Reading a minibinder interface, one swap at a time

A tryptophan sits on a helix of the target, an Rha family transcriptional regulator from Alcaligenaceae, with a glycine and a phenylalanine close by. Our binder is a helical protein of 91 residues. Every complex here is a model, so the structures and binding outcomes are predictions rather than measurements.

The target sequence is: MHDSKLIDALGGTVEVAELCELTTGAVSQWRINGIPKGWKRFFRSHRPDVYQAWEGSMLPSQTMGPPAAGRNHA

The starting binder is: SAEDEAAQAEVEAMTLEELRAWLAELQELYRQMQADFRQTIRDRRGEPARGRAGRRERQRAVDRSRARYEEVAASILRDIERTKREIARLQ

The predicted pose of the binder on its target:
């Protein structure tokens, strides 16, 4: 899952849990369910280099698929 | 700030229809973040704690989680207000 790759790029489950002040269980659940968009906004602000690299590595098929509102969300 | 300027530019580039859809998405995001926050705090408060020192450590974790969620929520609220202002300007 592409959100799981963002967690890895941020340093893994333990480091992301510490950054967010959440349990590792909560962050592990994000690998399954996806990272909440509010937390993605936080990561973009906190680690813009990591976020931009991850965002740029996403395949065009994810932007060509059904996310019709993708360009309008933060 | 640079973040505020970028966010303002994004909403100014949207049509009225796009702004209304964006506002609805932001409001749902805010509700989801509130629910997640409440569950997180319940989970933190339910963690085992050993003695008075353990209970103090648990309370500090609760406070840190709350502060971080408040930071994320405030960012969403700023976007909601920005979007509402732009909708009002165009109506």
């Amino acid at each position: 899952m592409h959100d799981s790759k963002l967690i890895d790029a941020l340093g893994g489950t333990v480091e992301v849990a510490e950054l967010c002040e959440l349990t590792t269980g909560a962050v592990s659940q994000w690998r399954i369910n996806g990272i909440p968009k509010g937390w993605k906004r936080f990561f973009r602000s906190h680690r813009p280099d990591v976020y931009q690299a991850w965002e740029g590595s996403m395949l065009p098929s994810q932007t060509m698929g059904p996310p019709a509102a993708g360009r309008n969300h933060a | 700030s640079a973040e505020d300027e970028a966010a303002q530019a994004e909403v100014e580039a949207m049509t009225l229809e796009e702004l209304r859809a964006w506002l609805a998405e932001l409001q749902e995001l805010y509700r989801q973040m509130q629910a997640d926050f409440r569950q997180t705090i319940r989970d933190r408060r339910g963690e085992p704690a050993r003695g008075r020192a353990g209970r103090r450590e648990r309370q500090r974790a609760v406070d840190r989680s709350r502060a971080r969620y408040e930071e994320v929520a405030a960012s969403i609220l700023r976007d909601i207000e920005r979007t509402k202002r732009e909708i009002a300007r165009l109506q």

That tryptophan is the target's Trp39. The binder's second and third helices cover it and reach the neighboring loop around the target's Glu21. Each candidate is made from, and compared with, the best design so far, called the current lead.

Is Ser65Glu predicted to harm or help the complex? It harms it greatly. The binder's Ser65, on helix 3, hydrogen bonds to the backbone of the target's Glu21, and with glutamate there the model finds no reliable binding arrangement. A longer, negative side chain probably cannot replace that hydroxyl beside an acidic residue.

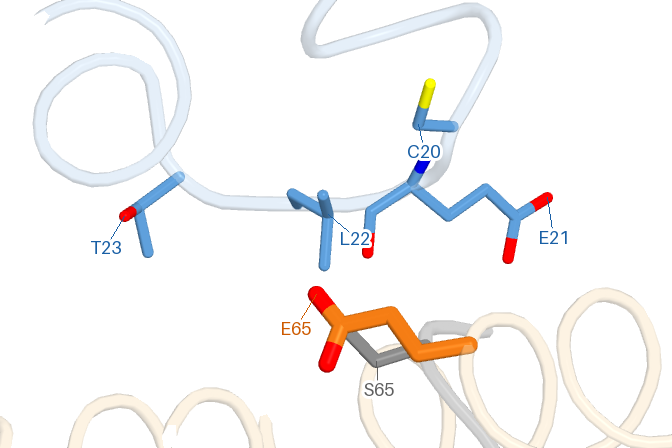
Ser65Glu near the target's Cys20, Glu21, Leu22 and Thr23, with the old side chain gray, the new one orange and target residues blue. Throughout, dashed lines are the polar contacts of just the one model drawn; the discussion ignores those that don't recur across predictions.

Is the Glu18Tyr candidate likely to gain or lose affinity? Likely neither. Neither side chain at this helix 2 position keeps hold of the target, which may explain the indifference. The binder's Arg44 picks up a contact with the target's Thr23, but the starting design remains the lead.

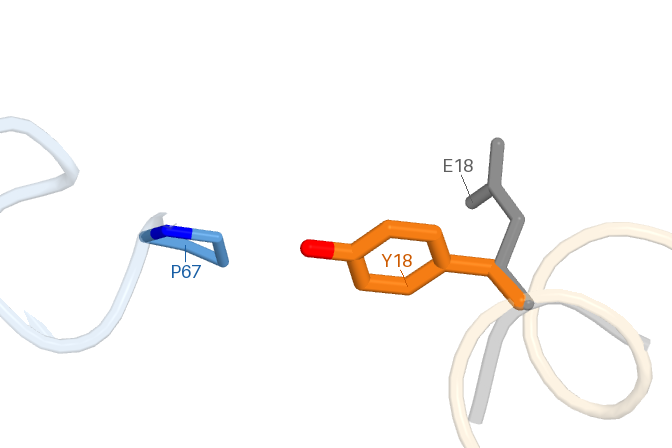
Glu18Tyr with the target's Pro67.

Does modeled binding get worse or better with Ala6Glu and Gln27Arg? Worse. On helix 1, Glu6 makes a salt bridge to the target's Arg44 that alanine could not, while position 27 on helix 2 stays out of contact. These contacts do not explain the decline, but they show that a new salt bridge is no guarantee of progress.

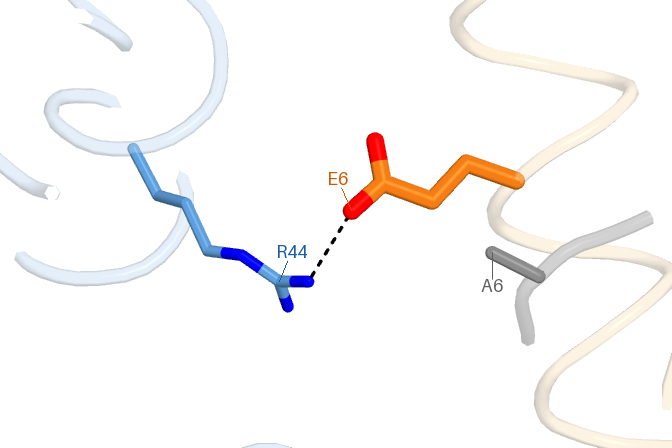
Ala6Glu with the target's Arg44.

Does the Arg68Met candidate retain less predicted affinity than the current lead? Yes, far less. Arg68 on helix 3 lies against the target's Cys20, Glu21, Trp39 and Phe42 and hydrogen bonds to the backbone of Leu19. Methionine keeps the packing but loses the bond, and the binder's Val72 slips off the target's Gly38. The site seems to need arginine's polar tip as well as its greasy stem.

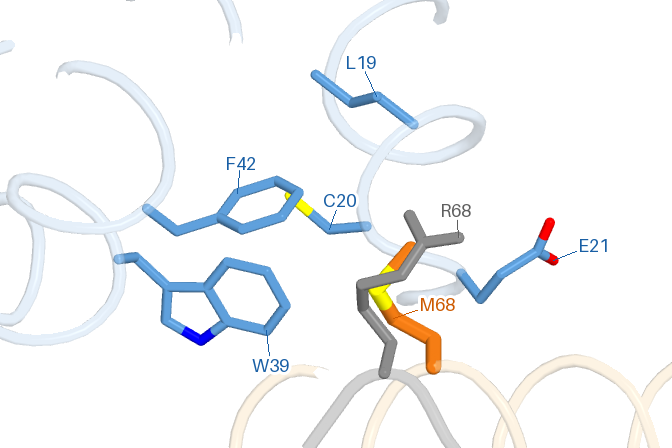
Arg68Met among the target's Leu19, Cys20, Glu21, Trp39 and Phe42.

Do Asp36Glu and Ser75Gly reduce the binder's expected affinity? Yes, sharply. Position 36 on helix 2 goes from no lasting contact to grazing the target's Leu22, and position 75 on helix 3 only brushes the target's Arg41 before and after. The binder also settles differently on the target, which may matter more than these faint contacts.

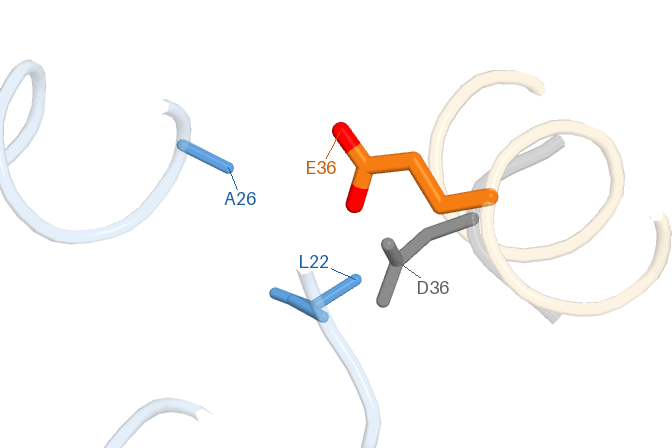
Asp36Glu with the target's Leu22 and Ala26.

With Glu18Met and Val72Lys, does predicted affinity fall or rise relative to the current lead? It falls a long way, and no trustworthy complex emerges. Val72 on helix 3 had rested on the target's Gly38, Trp39 and Phe42, whereas Glu18 had no firm partner. A long, charged lysine on that nonpolar patch is the likelier culprit, though the swaps are not separated.

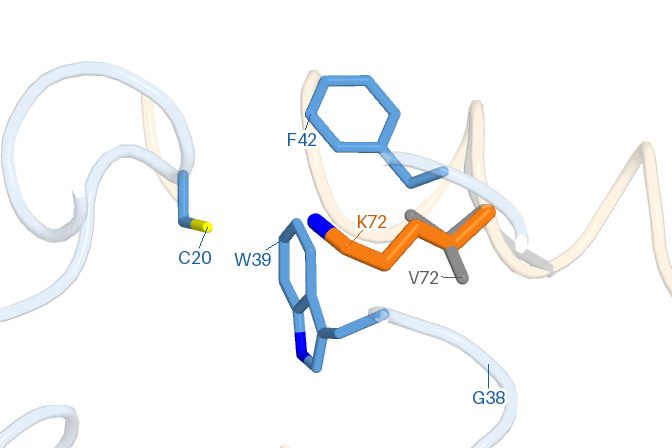
Val72Lys beside the target's Cys20, Gly38, Trp39 and Phe42.

Is Arg44Ile harmful or helpful to the modeled complex? Harmful. The binder's Arg44, on helix 2, donates a hydrogen bond to the backbone of the target's Glu21. Isoleucine is shorter and has no side-chain donor, so the loss of contact, and the repositioning of the binder, plausibly follow from that.

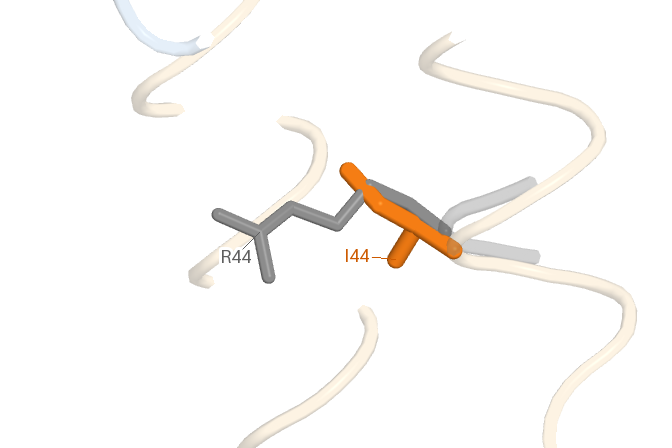
Arg44Ile, with no target residue close enough to be drawn.

Are Glu18Asp and Val72Ala likely to win or cost affinity? Probably neither, and the lead is unchanged. Position 18 stays clear of the target, while Ala72 keeps touching the target's Phe42 but gives up Gly38 and Trp39. In this pairing, at least, a smaller nonpolar residue is tolerated on the aromatic patch.

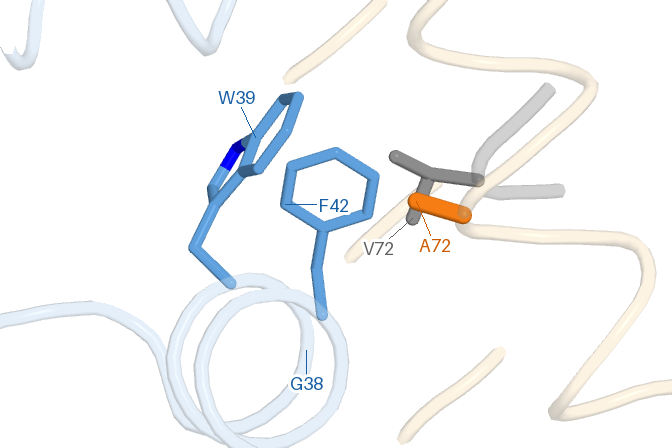
Val72Ala with the target's Gly38, Trp39 and Phe42.

Does binding get worse or better with Glu18Asp and Ala73Leu? Better, the model predicts, and this candidate becomes the current lead. Neither position holds a lasting contact before or after, but the binder's Arg68 gains a salt bridge to the target's Glu21. Leu73 might steady helix 3 from within the binder, although that is a guess and neither swap is tried alone.

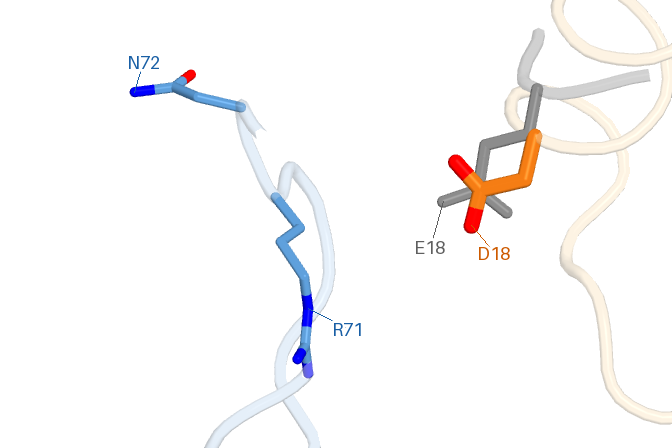
Glu18Asp with the target's Arg71 and Asn72.

On this new lead, do Asp36Glu and Ser75Gly leave less predicted affinity? No, they leave more, and both are carried forward. Asp36 only skimmed the target's Trp39, whereas the longer Glu36 sits against the target's Pro36. Gly75 loses serine's side-chain hydrogen bond to the target's Arg41 but keeps the backbone one. Elsewhere, the binder's Glu3 touches and hydrogen bonds to the target's Ser45, and its Arg78 comes near the like-charged Arg41. This same pair fared badly in the starting design, so its value evidently depends on the surrounding sequence.

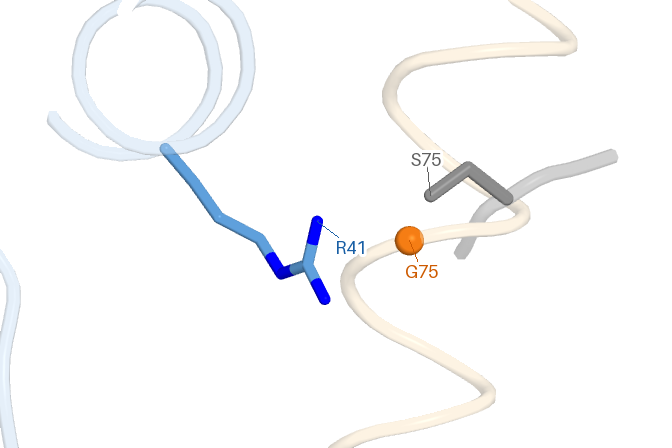
Ser75Gly with the target's Arg41.

Does Arg64Lys reduce the computed affinity? Yes, it does. Arg64 on helix 3 both leans on the target's Glu21 and forms a salt bridge with it, and lysine keeps only the leaning. The charge is the same, so arginine's reach and broad, flat tip probably make the difference.

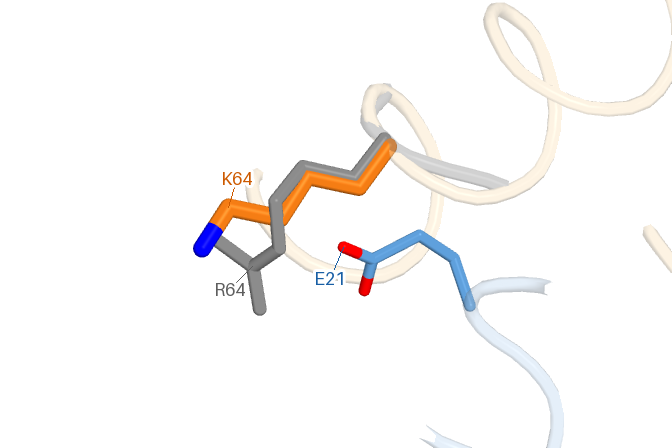
Arg64Lys with the target's Glu21.

Would you expect Arg68Pro to lose or gain affinity against the current lead? It is predicted to lose heavily. Proline still meets the target's Cys20, Glu21, Trp39 and Phe42, but the hydrogen bond to Leu19 and the salt bridge to Glu21 disappear. A new hydrogen bond and packing between the binder's Glu71 and the target's His46 do not compensate. As with methionine, the missing polar tip is a likely cause, and proline may also strain the helix.

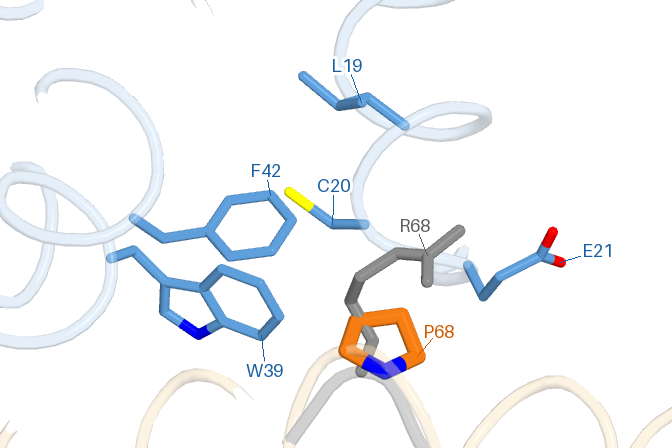
Arg68Pro among the target's Leu19, Cys20, Glu21, Trp39 and Phe42.

Are Met14Gln and Arg44Lys harmful or helpful in the model? Very harmful. Met14, in a binder loop, rests on the target's Pro66, and the more polar glutamine lets go. The binder's Arg44 only grazes the target's Glu21 and Thr23 in this lead, and lysine grazes just Glu21. The binder moves, breaking the hydrogen bonds from its Glu3 to Ser45 and its Ser65 to Glu21. Either swap could be responsible.

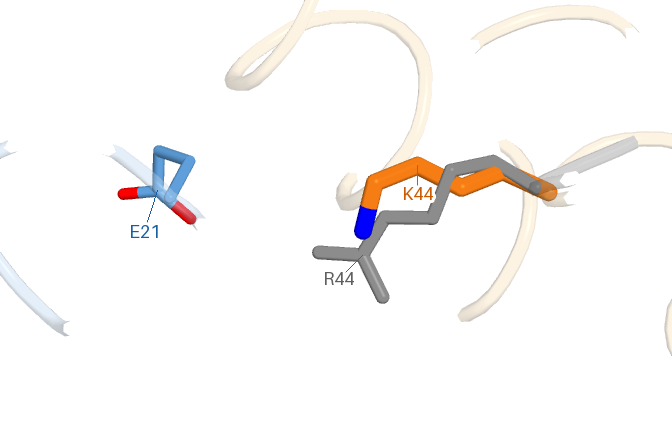
Arg44Lys with the target's Glu21.

Is a candidate with Glu36Phe and Arg64His likely to gain or lose affinity? Likely to lose a great deal, with no dependable placement on the target. The binder's Glu36 had lain against the target's Pro36, and Arg64 had paired with Glu21. Phenylalanine may crowd the first spot, while histidine, short and mostly uncharged, seems ill suited to the second.

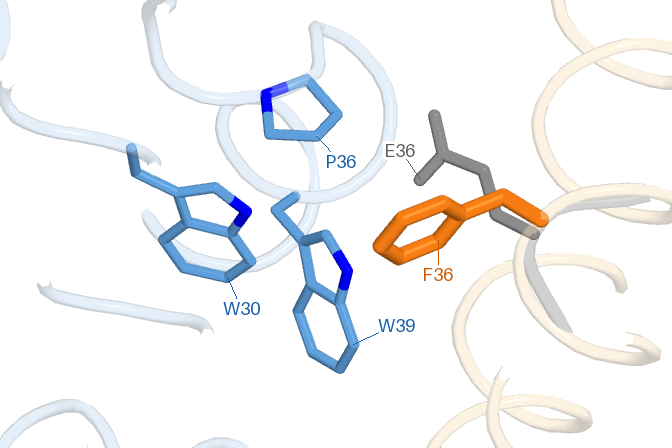
Glu36Phe near the target's Trp30, Pro36 and Trp39.

Does predicted binding worsen or improve with Glu10Met and Arg64His? It worsens greatly, and again the model cannot place the binder with confidence. Glu10 on helix 1 had made a salt bridge to the target's Arg44 and touched Pro66, and methionine cannot supply that charge. Arg64His is common to this candidate and the previous one, which makes it a suspect without proving the case.

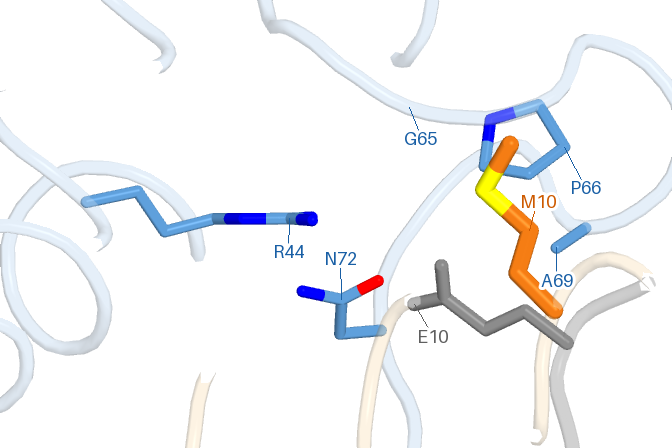
Glu10Met near the target's Arg44, Gly65, Pro66, Ala69 and Asn72.

Does Leu29Thr retain less modeled affinity than the current lead? No, it holds more, and it takes over as lead. Leu29 on helix 2 touches the target's Lys37, Gly38 and Met64, and threonine keeps Lys37 and Met64 while leaving Gly38. A side chain that branches closer to the backbone may fit this spot more comfortably, though the contacts alone do not explain the gain.

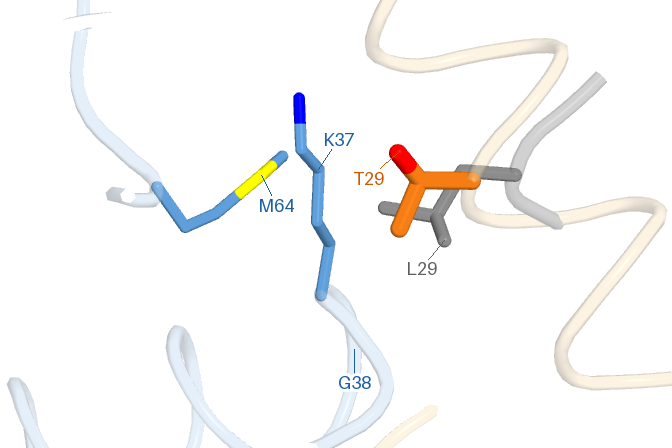
Leu29Thr with the target's Lys37, Gly38 and Met64.

Does Thr29Ile reduce the expected affinity? No, it leaves it about as is, and threonine stays. Isoleucine keeps the target's Lys37 but not Met64. The binder's Trp22 and Leu26 gain the target's Arg41 and its Glu36 gains Pro36, while its Glu10 and Met14 lose their hold around Pro66 and Pro67. Isoleucine shares threonine's early branch and also stays off Gly38, suggesting that shape matters more than the hydroxyl.

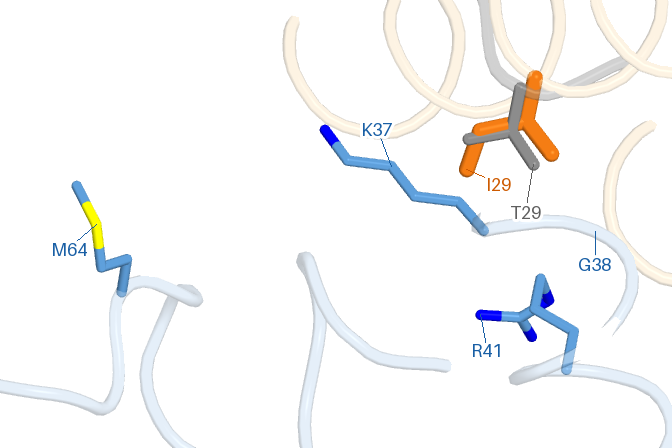
Thr29Ile with the target's Lys37, Gly38, Arg41 and Met64.

Do Glu10Gln and Arg78Leu lose or gain affinity relative to the current lead? Neither, by prediction, so they are not kept. Gln10 gives up the salt bridge and only skims the target's Arg44, Pro66 and Ala68, and the binder's Met14 and Trp22 lose Pro67. Leu78, on helix 3, makes no lasting contact but removes a positive charge from beside the target's Arg41. Lost attraction and relieved repulsion may cancel.

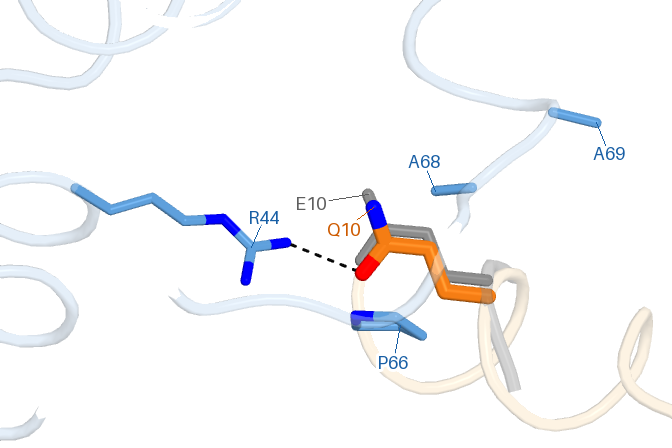
Glu10Gln with the target's Arg44, Pro66, Ala68 and Ala69.

The best design overall carries Glu18Asp, Leu29Thr, Asp36Glu, Ala73Leu and Ser75Gly. It is predicted to bind far better than the start, with a confidently modeled interface.

Its sequence is: SAEDEAAQAEVEAMTLEDLRAWLAELQETYRQMQAEFRQTIRDRRGEPARGRAGRRERQRAVDRSRARYEEVLAGILRDIERTKREIARLQ

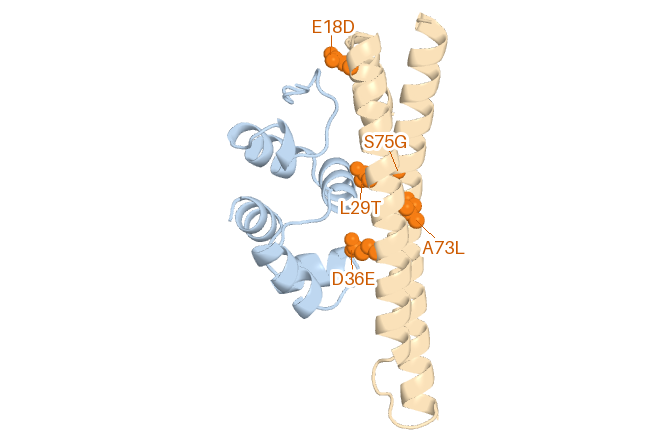
The whole final complex, with the target pale blue, the binder pale orange and the side chains that differ from the start as orange spheres.

What, then, does this target want? Above all, the predictions favor precise polar partners for its Leu19 to Glu21 stretch. On the binder, that means arginine at 68 and 44 and a small serine at 65 to hydrogen bond with the target's backbone, plus arginine at 64 to pair with the Glu21 side chain. Over the target's Trp39 and its neighbors, the favored design lays Met33, Tyr69, the stem of Arg68 and a small nonpolar residue at 72, with Glu36 hydrogen bonding to the tryptophan. At binder position 29, a side chain that branches early, threonine or isoleucine, is preferred to leucine.

Around this core, the binder's Glu3, Glu10, Glu25 and Asp79 meet the target's basic Lys37, Arg41 and Arg44, while its Met14, Asp18 and Trp22 lie along the target's loop from Met64 to Pro67. Most of these outer contacts are not tested singly. The predictions argue against glutamate at binder position 65, against replacing the arginines at 44, 64 and 68, and, less certainly, against lysine at 72. They also favor judging each swap in its own background, since Glu36 and Gly75 help here only once Asp18 and Leu73 are in place.